User: The target is a response regulator from a Pseudomonadota bacterium.

Target sequence: MFEVKDNEGDKMMPSYRSVSSVPKLSIAYSSSSSRRPHNQRRLSALIVDDAPENLFLLSKILATRGIRVELAVDGAEAIQKALAGHHDFILMDMEMPVIDGYDSTKILRENGYDRPIIALTAHRQPKDHKKILAAGCVAHLTKPIDFELLFRTISKWTDVDVKDRIDLG

Starting minibinder sequence: MTRAERIAILRKRLEDVNSKSGFSEEFKADIREAVANITTDEGVELEETAVGLMREEYDRLNQ

Structure prediction before any mutation:
């Protein structure tokens, strides 16, 4: 048994922190030098999806905005890479075989992973959104992914203005 | 060129890629819906990039 404790830390983990109108946590973190890396560092993302074509397209689209990408093809790999590496956020497909995105997110949160996890799912049912937030994700995007909304969501939850486009000439 | 004209061309390009590529039917349907839902110039640009990447990957895999 391993609940996320109590509130440990501070909590407010998933269900409360994922409430989109929670400004307080962000205030302690959001600006200054708290967890924000030095300016000019590229954001780093872990993208988790069991479909190769989704990994391909998402990784390439994120790269056009200068985001470094690491990939995971299932929940077990996602947990391993997220806990071993340092990513600014995770894009988590919620429907994967064996360990799905809900369980992956819960495990990550129980192990102290505190960076944004943005859920991706094919279901458009409103009730799934509440379940996704309760698992510990900070936001939910349904497939097909609206890339403009994706970048705004990334900017919001990483507190970095993701540029509209990298012009490579 | 207007946004509507760009979207019309983009739909034709997407159907060409979809008719030739081995992407899954679910993936093809998702991209069609994303293109149908475009409402901004940035949205057009992002989906033009996505369709271009799909075509490049098809070309790379099928020389």
């Amino acid at each position: 048994m391993f609940e996320v404790k109590d509130n440990e830390g501070d909590k407010m983990m998933p269900s409360y922190r994922s409430v989109s109108s929670v400004p307080k946590l962000s205030i302690a973190y959001s600006s200054s030098s708290s967890r924000r890396p030095h300016n000019q560092r590229r954001l780093s993302a872990l993208i988790v999806d069991d479909a190769p074509e989704n990994l391909f397209l998402l990784s390439k689209i994120l790269a056009t905005r200068g985001i470094r990408v690491e990939l995971a093809v299932d929940g077990a790999e996602a947990i391993q890479k997220a806990l071993a590496g340092h990513h600014d956020f995770i894009l988590m497909d919620m429907e994967m075989p064996v360990i799905d995105g809900y369980d992956s997110t819960k495990i990550l949160r129980e192990n102290g992973y505190d960076r944004p996890i943005i859920a991706l799912t094919a279901h458009r049912q409103p009730k799934d959104h509440k379940k996704i937030l309760a698992a510990g994700c900070v936001a939910h995007l349904t497939k097909p992914i609206d890339f403009e909304l994706l970048f705004r969501t990334i900017s919001k939850w990483t507190d970095v203005d993701v540029k509209d486009r990298i012009d490579l000439g | 060129m207007t946004r509507a004209e760009r979207i019309a061309i983009l739909r034709k390009r997407l159907e060409d890629v979809n008719s030739k590529s081995g992407f899954s039917e679910e993936f093809k349907a998702d991209i069609r819906e994303a293109v149908a839902n475009i409402t901004t110039d940035e949205g057009v640009e992002l989906e033009e990039t996505a369709v271009g990447l799909m075509r490049e990957e098809y070309d790379r895999l099928n020389q």

All structures and outcomes here are predicted by computation, and none is measured in a laboratory. What does the binder mutation A34V do?

Model: A34V ranks about the same as the starting design, which remains the parent, the best design so far on which each variant is built. A34, in the binder's second helix, rests against the target's P144, and valine does likewise. The extra methyl groups appear to fit without finding a new partner.

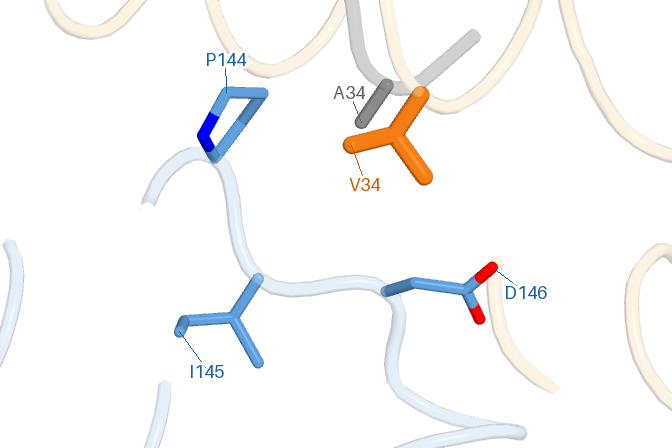
A34V beside target P144, I145 and D146, with the old side chain gray, the new one orange and target residues blue. Dashes in these pictures mark polar contacts in a single prediction; the text follows the consensus of the predictions, so the two can differ.

User: What about V17L, in the first helix?

Model: This variant ranks better and becomes the parent. Neither valine nor leucine makes steady contact with the target, so the interface does not explain the gain. Leucine generally suits a helix better than valine does, and it may help the binder hold its shape.

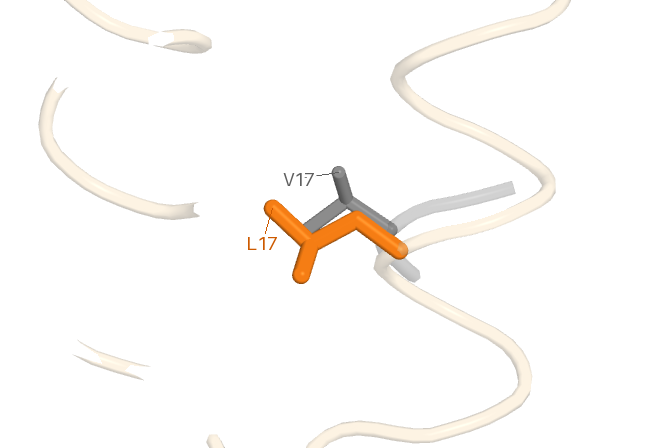
V17L, with no target residue near enough to draw.

User: With L17 in place, how does E47D fare?

Model: It ranks far worse. E47, in the third helix, lies against the target's F147, whereas the aspartate variant has no reliably predicted position on the target. The charge is unchanged, which suggests that glutamate's extra length, or its greater liking for helices, matters here.

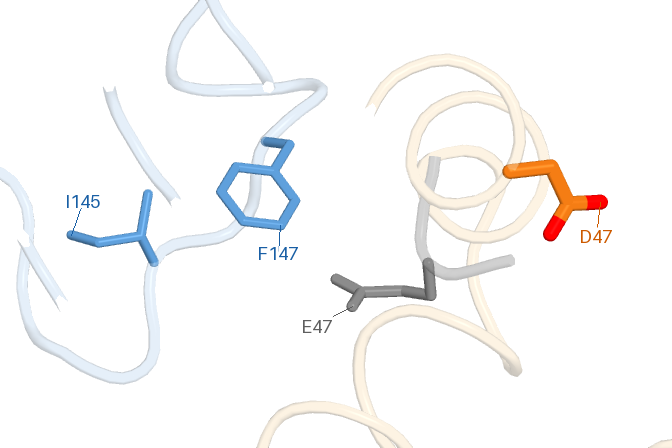
E47D laid onto the parent's pose, near target I145 and F147.

User: And D30L, in the second helix?

Model: D30L also ranks far worse. The parent's D30 sits against target P144, but with leucine the arrangement of the complex becomes uncertain. Although leucine can pack well on proline, this spot may prefer a small or polar residue.

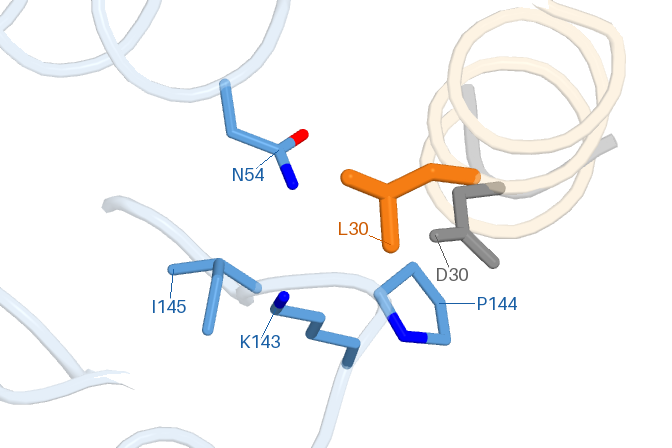
D30L overlaid on the parent's pose, with target N54, K143, P144 and I145.

User: What happens with E57N?

Model: The variant ranks worse, so E57 stays. Both side chains touch the target's F56 from the third helix, and binder M54 even gains a contact with target L57. Those contacts do not account for the drop, though the shorter reach or lost charge could contribute.

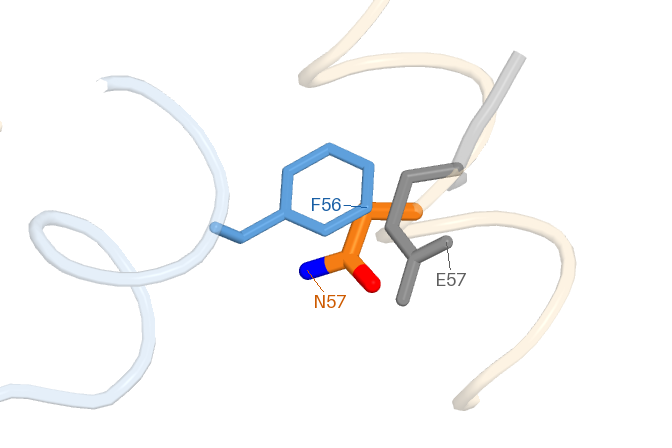
E57N next to target F56.

User: How about the same substitution earlier in that helix, E42N?

Model: That one ranks far worse. E42 forms a salt bridge with target R65 while lying against target E148, a like charge. Asparagine would relieve that repulsion but give up the salt bridge, and the variant cannot be placed with confidence. The attraction to R65 plausibly outweighs the cost of the neighbouring acid.

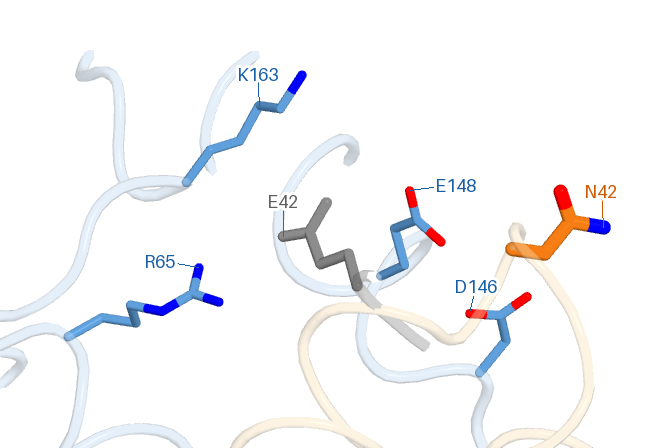
E42N laid onto the parent's pose, near target R65, D146, E148 and K163.

User: What does V44L do?

Model: It ranks worse than the parent. Position 44 is in the third helix, but neither residue there touches the target consistently, leaving the loss unexplained. The same exchange helps at binder position 17, so a general preference for leucine in helices cannot be the whole story.

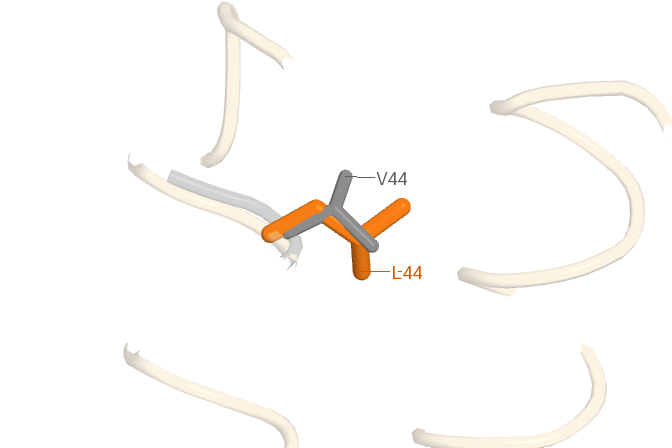
V44L, with no target residue within drawing range.

User: How does L53F compare with the parent?

Model: On this parent, L53F ranks far worse. L53 reaches from the third helix to target K60 and I61, where leucine suits both the hydrocarbon stem of lysine and the nonpolar isoleucine. With phenylalanine, no dependable binding arrangement emerges, so there are no new contacts from which to read a cause.

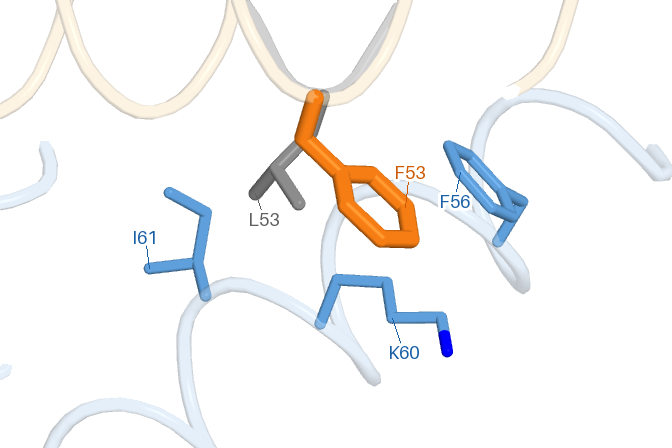
L53F overlaid on the parent's pose, beside target F56, K60 and I61.

User: And G43N?

Model: G43N ranks far worse as well. G43, in the third helix, only grazes target E148, and the asparagine variant has no clear placement. A glycine with so little contact may still be useful because it leaves room for the two proteins to approach.

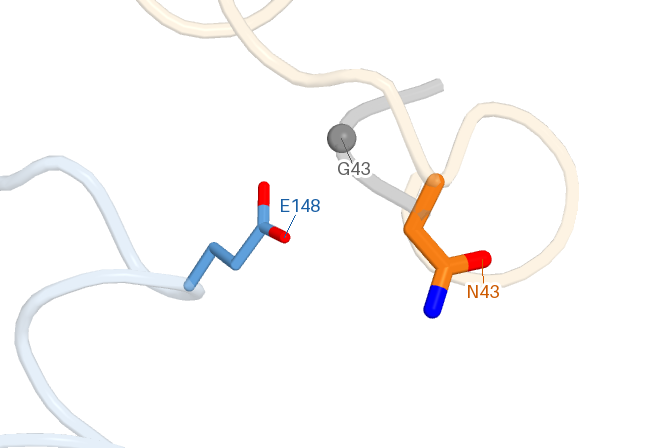
G43N laid onto the parent's pose, next to target E148.

User: Returning to position 47, what about E47I?

Model: The ranking is far worse, and E47 is kept. Isoleucine might seem a natural partner for target F147, which the glutamate touches, yet the modelled complex becomes unreliable. Since aspartate keeps the charge and isoleucine offers a nonpolar surface, the position may need glutamate's combination of a long, flexible stem and a polar tip.

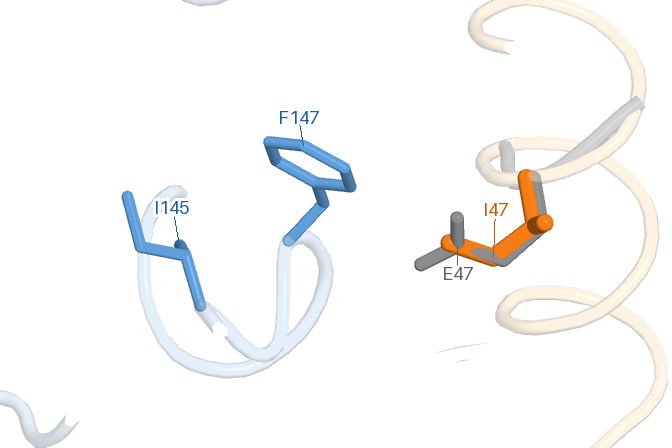
E47I near target I145 and F147.

User: What comes of F23W, in the loop after the first helix?

Model: F23W ranks better and joins V17L in the parent. Tryptophan leans on target E53 just as phenylalanine does, and its broader ring may cover that side chain more fully. Elsewhere, binder E45 regains a salt bridge to target R165 that the starting design also shows, though its share in the improvement is unclear.

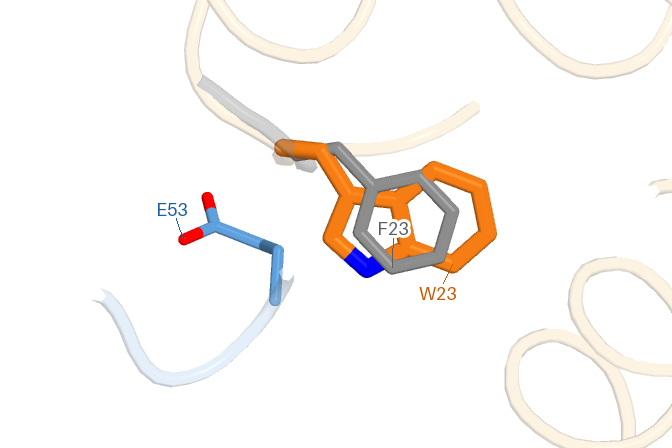
F23W beside target E53.

User: How does N37K do on that parent?

Model: It ranks far worse. N37, in the second helix, has no stable contact with the target, yet lysine leaves the binder's placement in doubt. A longer, positively charged side chain may be hard to accommodate, but the contacts give no direct explanation.

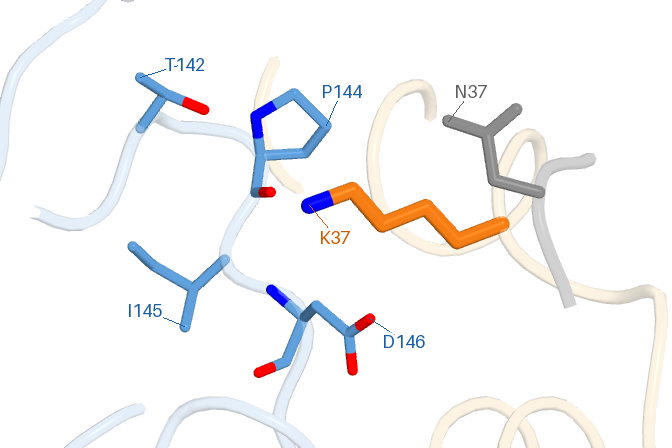
N37K overlaid on the parent's pose, near target T142, P144, I145 and D146.

User: What about N18F?

Model: The variant ranks worse and is set aside. Neither asparagine nor phenylalanine engages the target steadily from this first-helix position. Any cost of the large nonpolar ring may therefore lie within the binder itself.

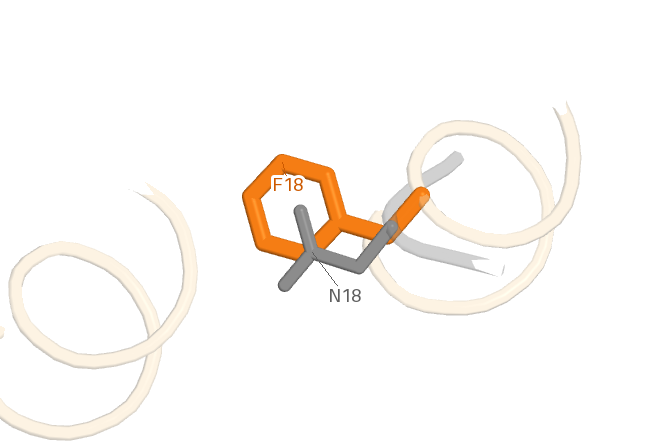
N18F, with no target residue close enough to show.

User: What is the effect of I31R?

Model: I31R ranks far better, and the parent now carries it along with V17L and F23W. From the second helix, I31 only brushes target L57, whereas arginine settles against both L57 and F147. Binder L53 also recovers its contact with target I61. No salt bridge appears for R31, so the likely benefit is reach: its long stem and flat guanidinium group can lie along nonpolar and aromatic surfaces.

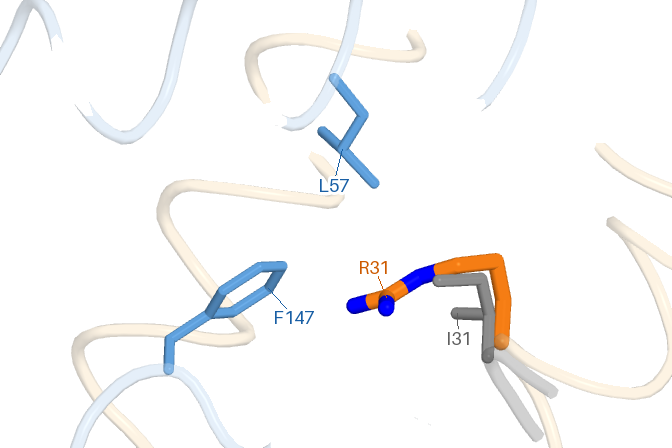
I31R with target L57 and F147.

User: What does L53F do when it is made on this new parent?

Model: This time it ranks about level, and L53 is retained. Phenylalanine keeps leucine's contacts with target K60 and I61 and extends to F56 and T64, while binder A50 picks up target L57. The wider contact brings no clear advantage. The contrast with the earlier L53F suggests that F23W and I31R make the interface more tolerant, although no variant separates their roles in that.

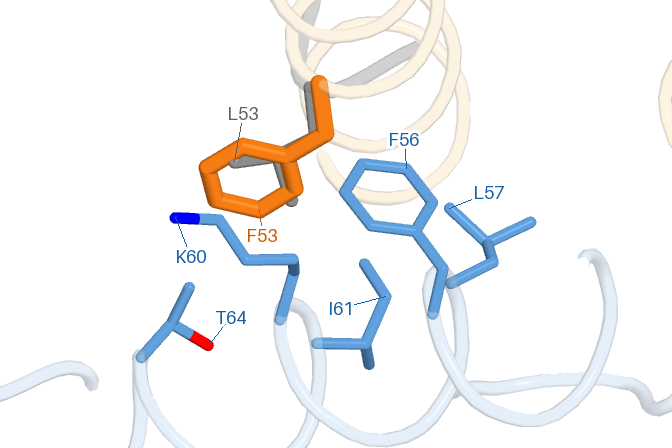
L53F among target F56, L57, K60, I61 and T64.

User: And L46A, in the third helix?

Model: L46A ranks worse. Leucine nestles against target F147, E148 and F151, while alanine merely skims target I61, F147 and E148. Binder A50 gains a contact with F147, but that apparently cannot replace a larger nonpolar side chain against the aromatic rings.

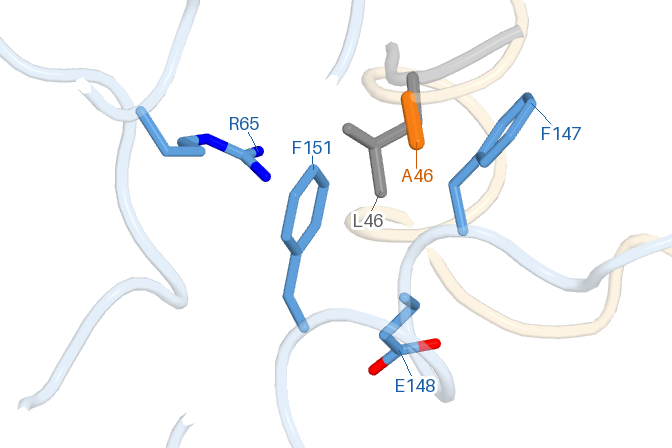
L46A near target R65, F147, E148 and F151.

User: How does L46K fare?

Model: It ranks far worse, so leucine stays. Lysine still touches target F147 and E148, but it loses F151 and brings a positive charge close to target R65. The hydrogen bond from binder T40 to target E148 disappears, as does binder M54's contact with target L57. Binder S24 gains a hydrogen bond to target E53, and binder F27 a contact with target N54, without making up the difference. Taken with L46A, this suggests that lost nonpolar packing is costly and that charge repulsion adds to the cost.

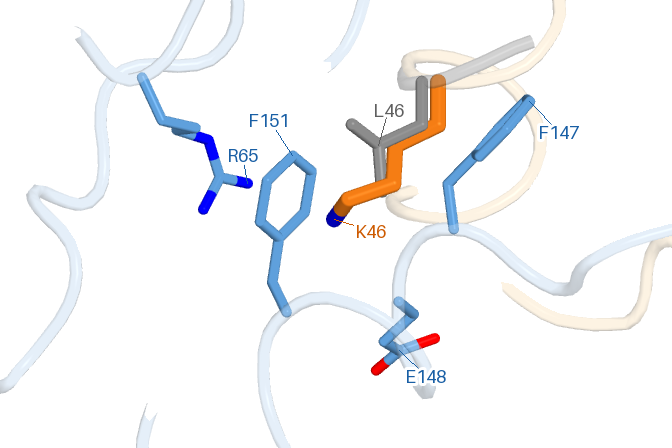
L46K near target R65, F147, E148 and F151.

User: What about R31Y?

Model: Tyrosine ranks worse than arginine. It meets the same target residues, L57 and F147, while binder S24 adds a hydrogen bond to target E53 and binder A50 a contact with F147. The contacts alone do not explain the decline. Arginine's flexibility or charge may suit the site better than a rigid ring does.

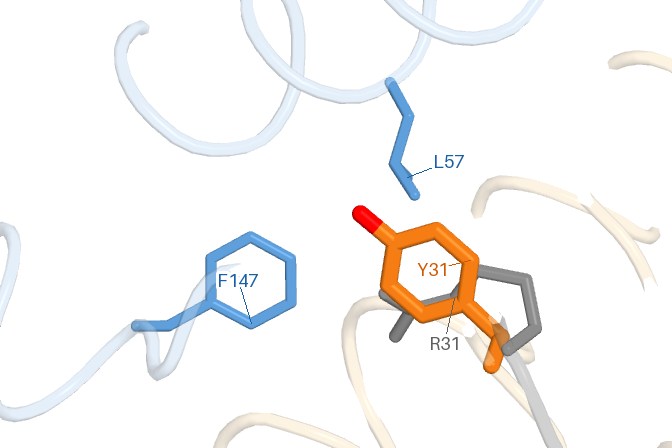
R31Y with target L57 and F147.

User: Which design comes out best overall?

Model: The one carrying V17L, F23W and I31R. It ranks far better than the starting design, and its interface is predicted with confidence.

Final sequence: MTRAERIAILRKRLEDLNSKSGWSEEFKADRREAVANITTDEGVELEETAVGLMREEYDRLNQ

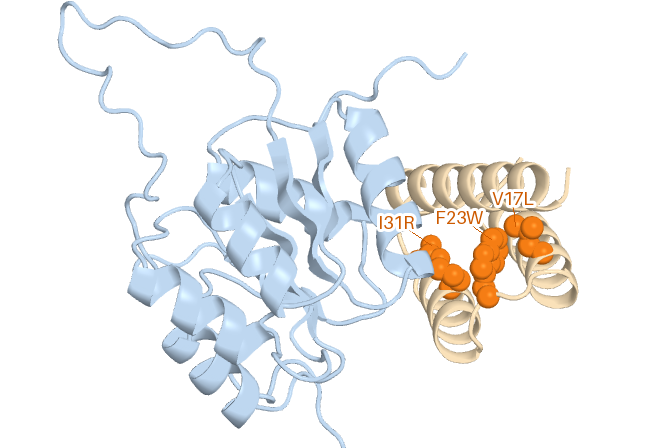
The final complex, with the target pale blue, the binder pale orange and the side chains changed by V17L, F23W and I31R as orange spheres.

User: So what does this target want from a binder?

Model: The predictions favor a binder whose second and third helices cover the target's nonpolar surface around L57, I61, F147 and F151. On the binder, that means leucine at 46 against the aromatic rings and a long, flexible arginine at 31 spanning target L57 and F147. Leucine suffices at 53, where phenylalanine is tolerated only in the later parent. Binder F27 and M54 also touch target L57, though no variant tests them.

Around this core, the predictions favor binder glutamates at 42 for the salt bridge to target R65, at 47 against target F147 and at 57 against target F56. Binder D30 and either alanine or valine at 34 sit on target P144. In the binder's loops, tryptophan is preferred at 23 against target E53, while S24 and T40 supply hydrogen bonds to target E53 and E148, respectively. Away from the interface, leucine is favored at 17.

The changes to avoid in the binder are alanine or lysine at 46, shorter or neutral replacements for those glutamates, leucine at 30 and tyrosine in place of R31. Positions with little target contact also need care, since G43N, N37K, V44L and N18F all lower the predicted ranking.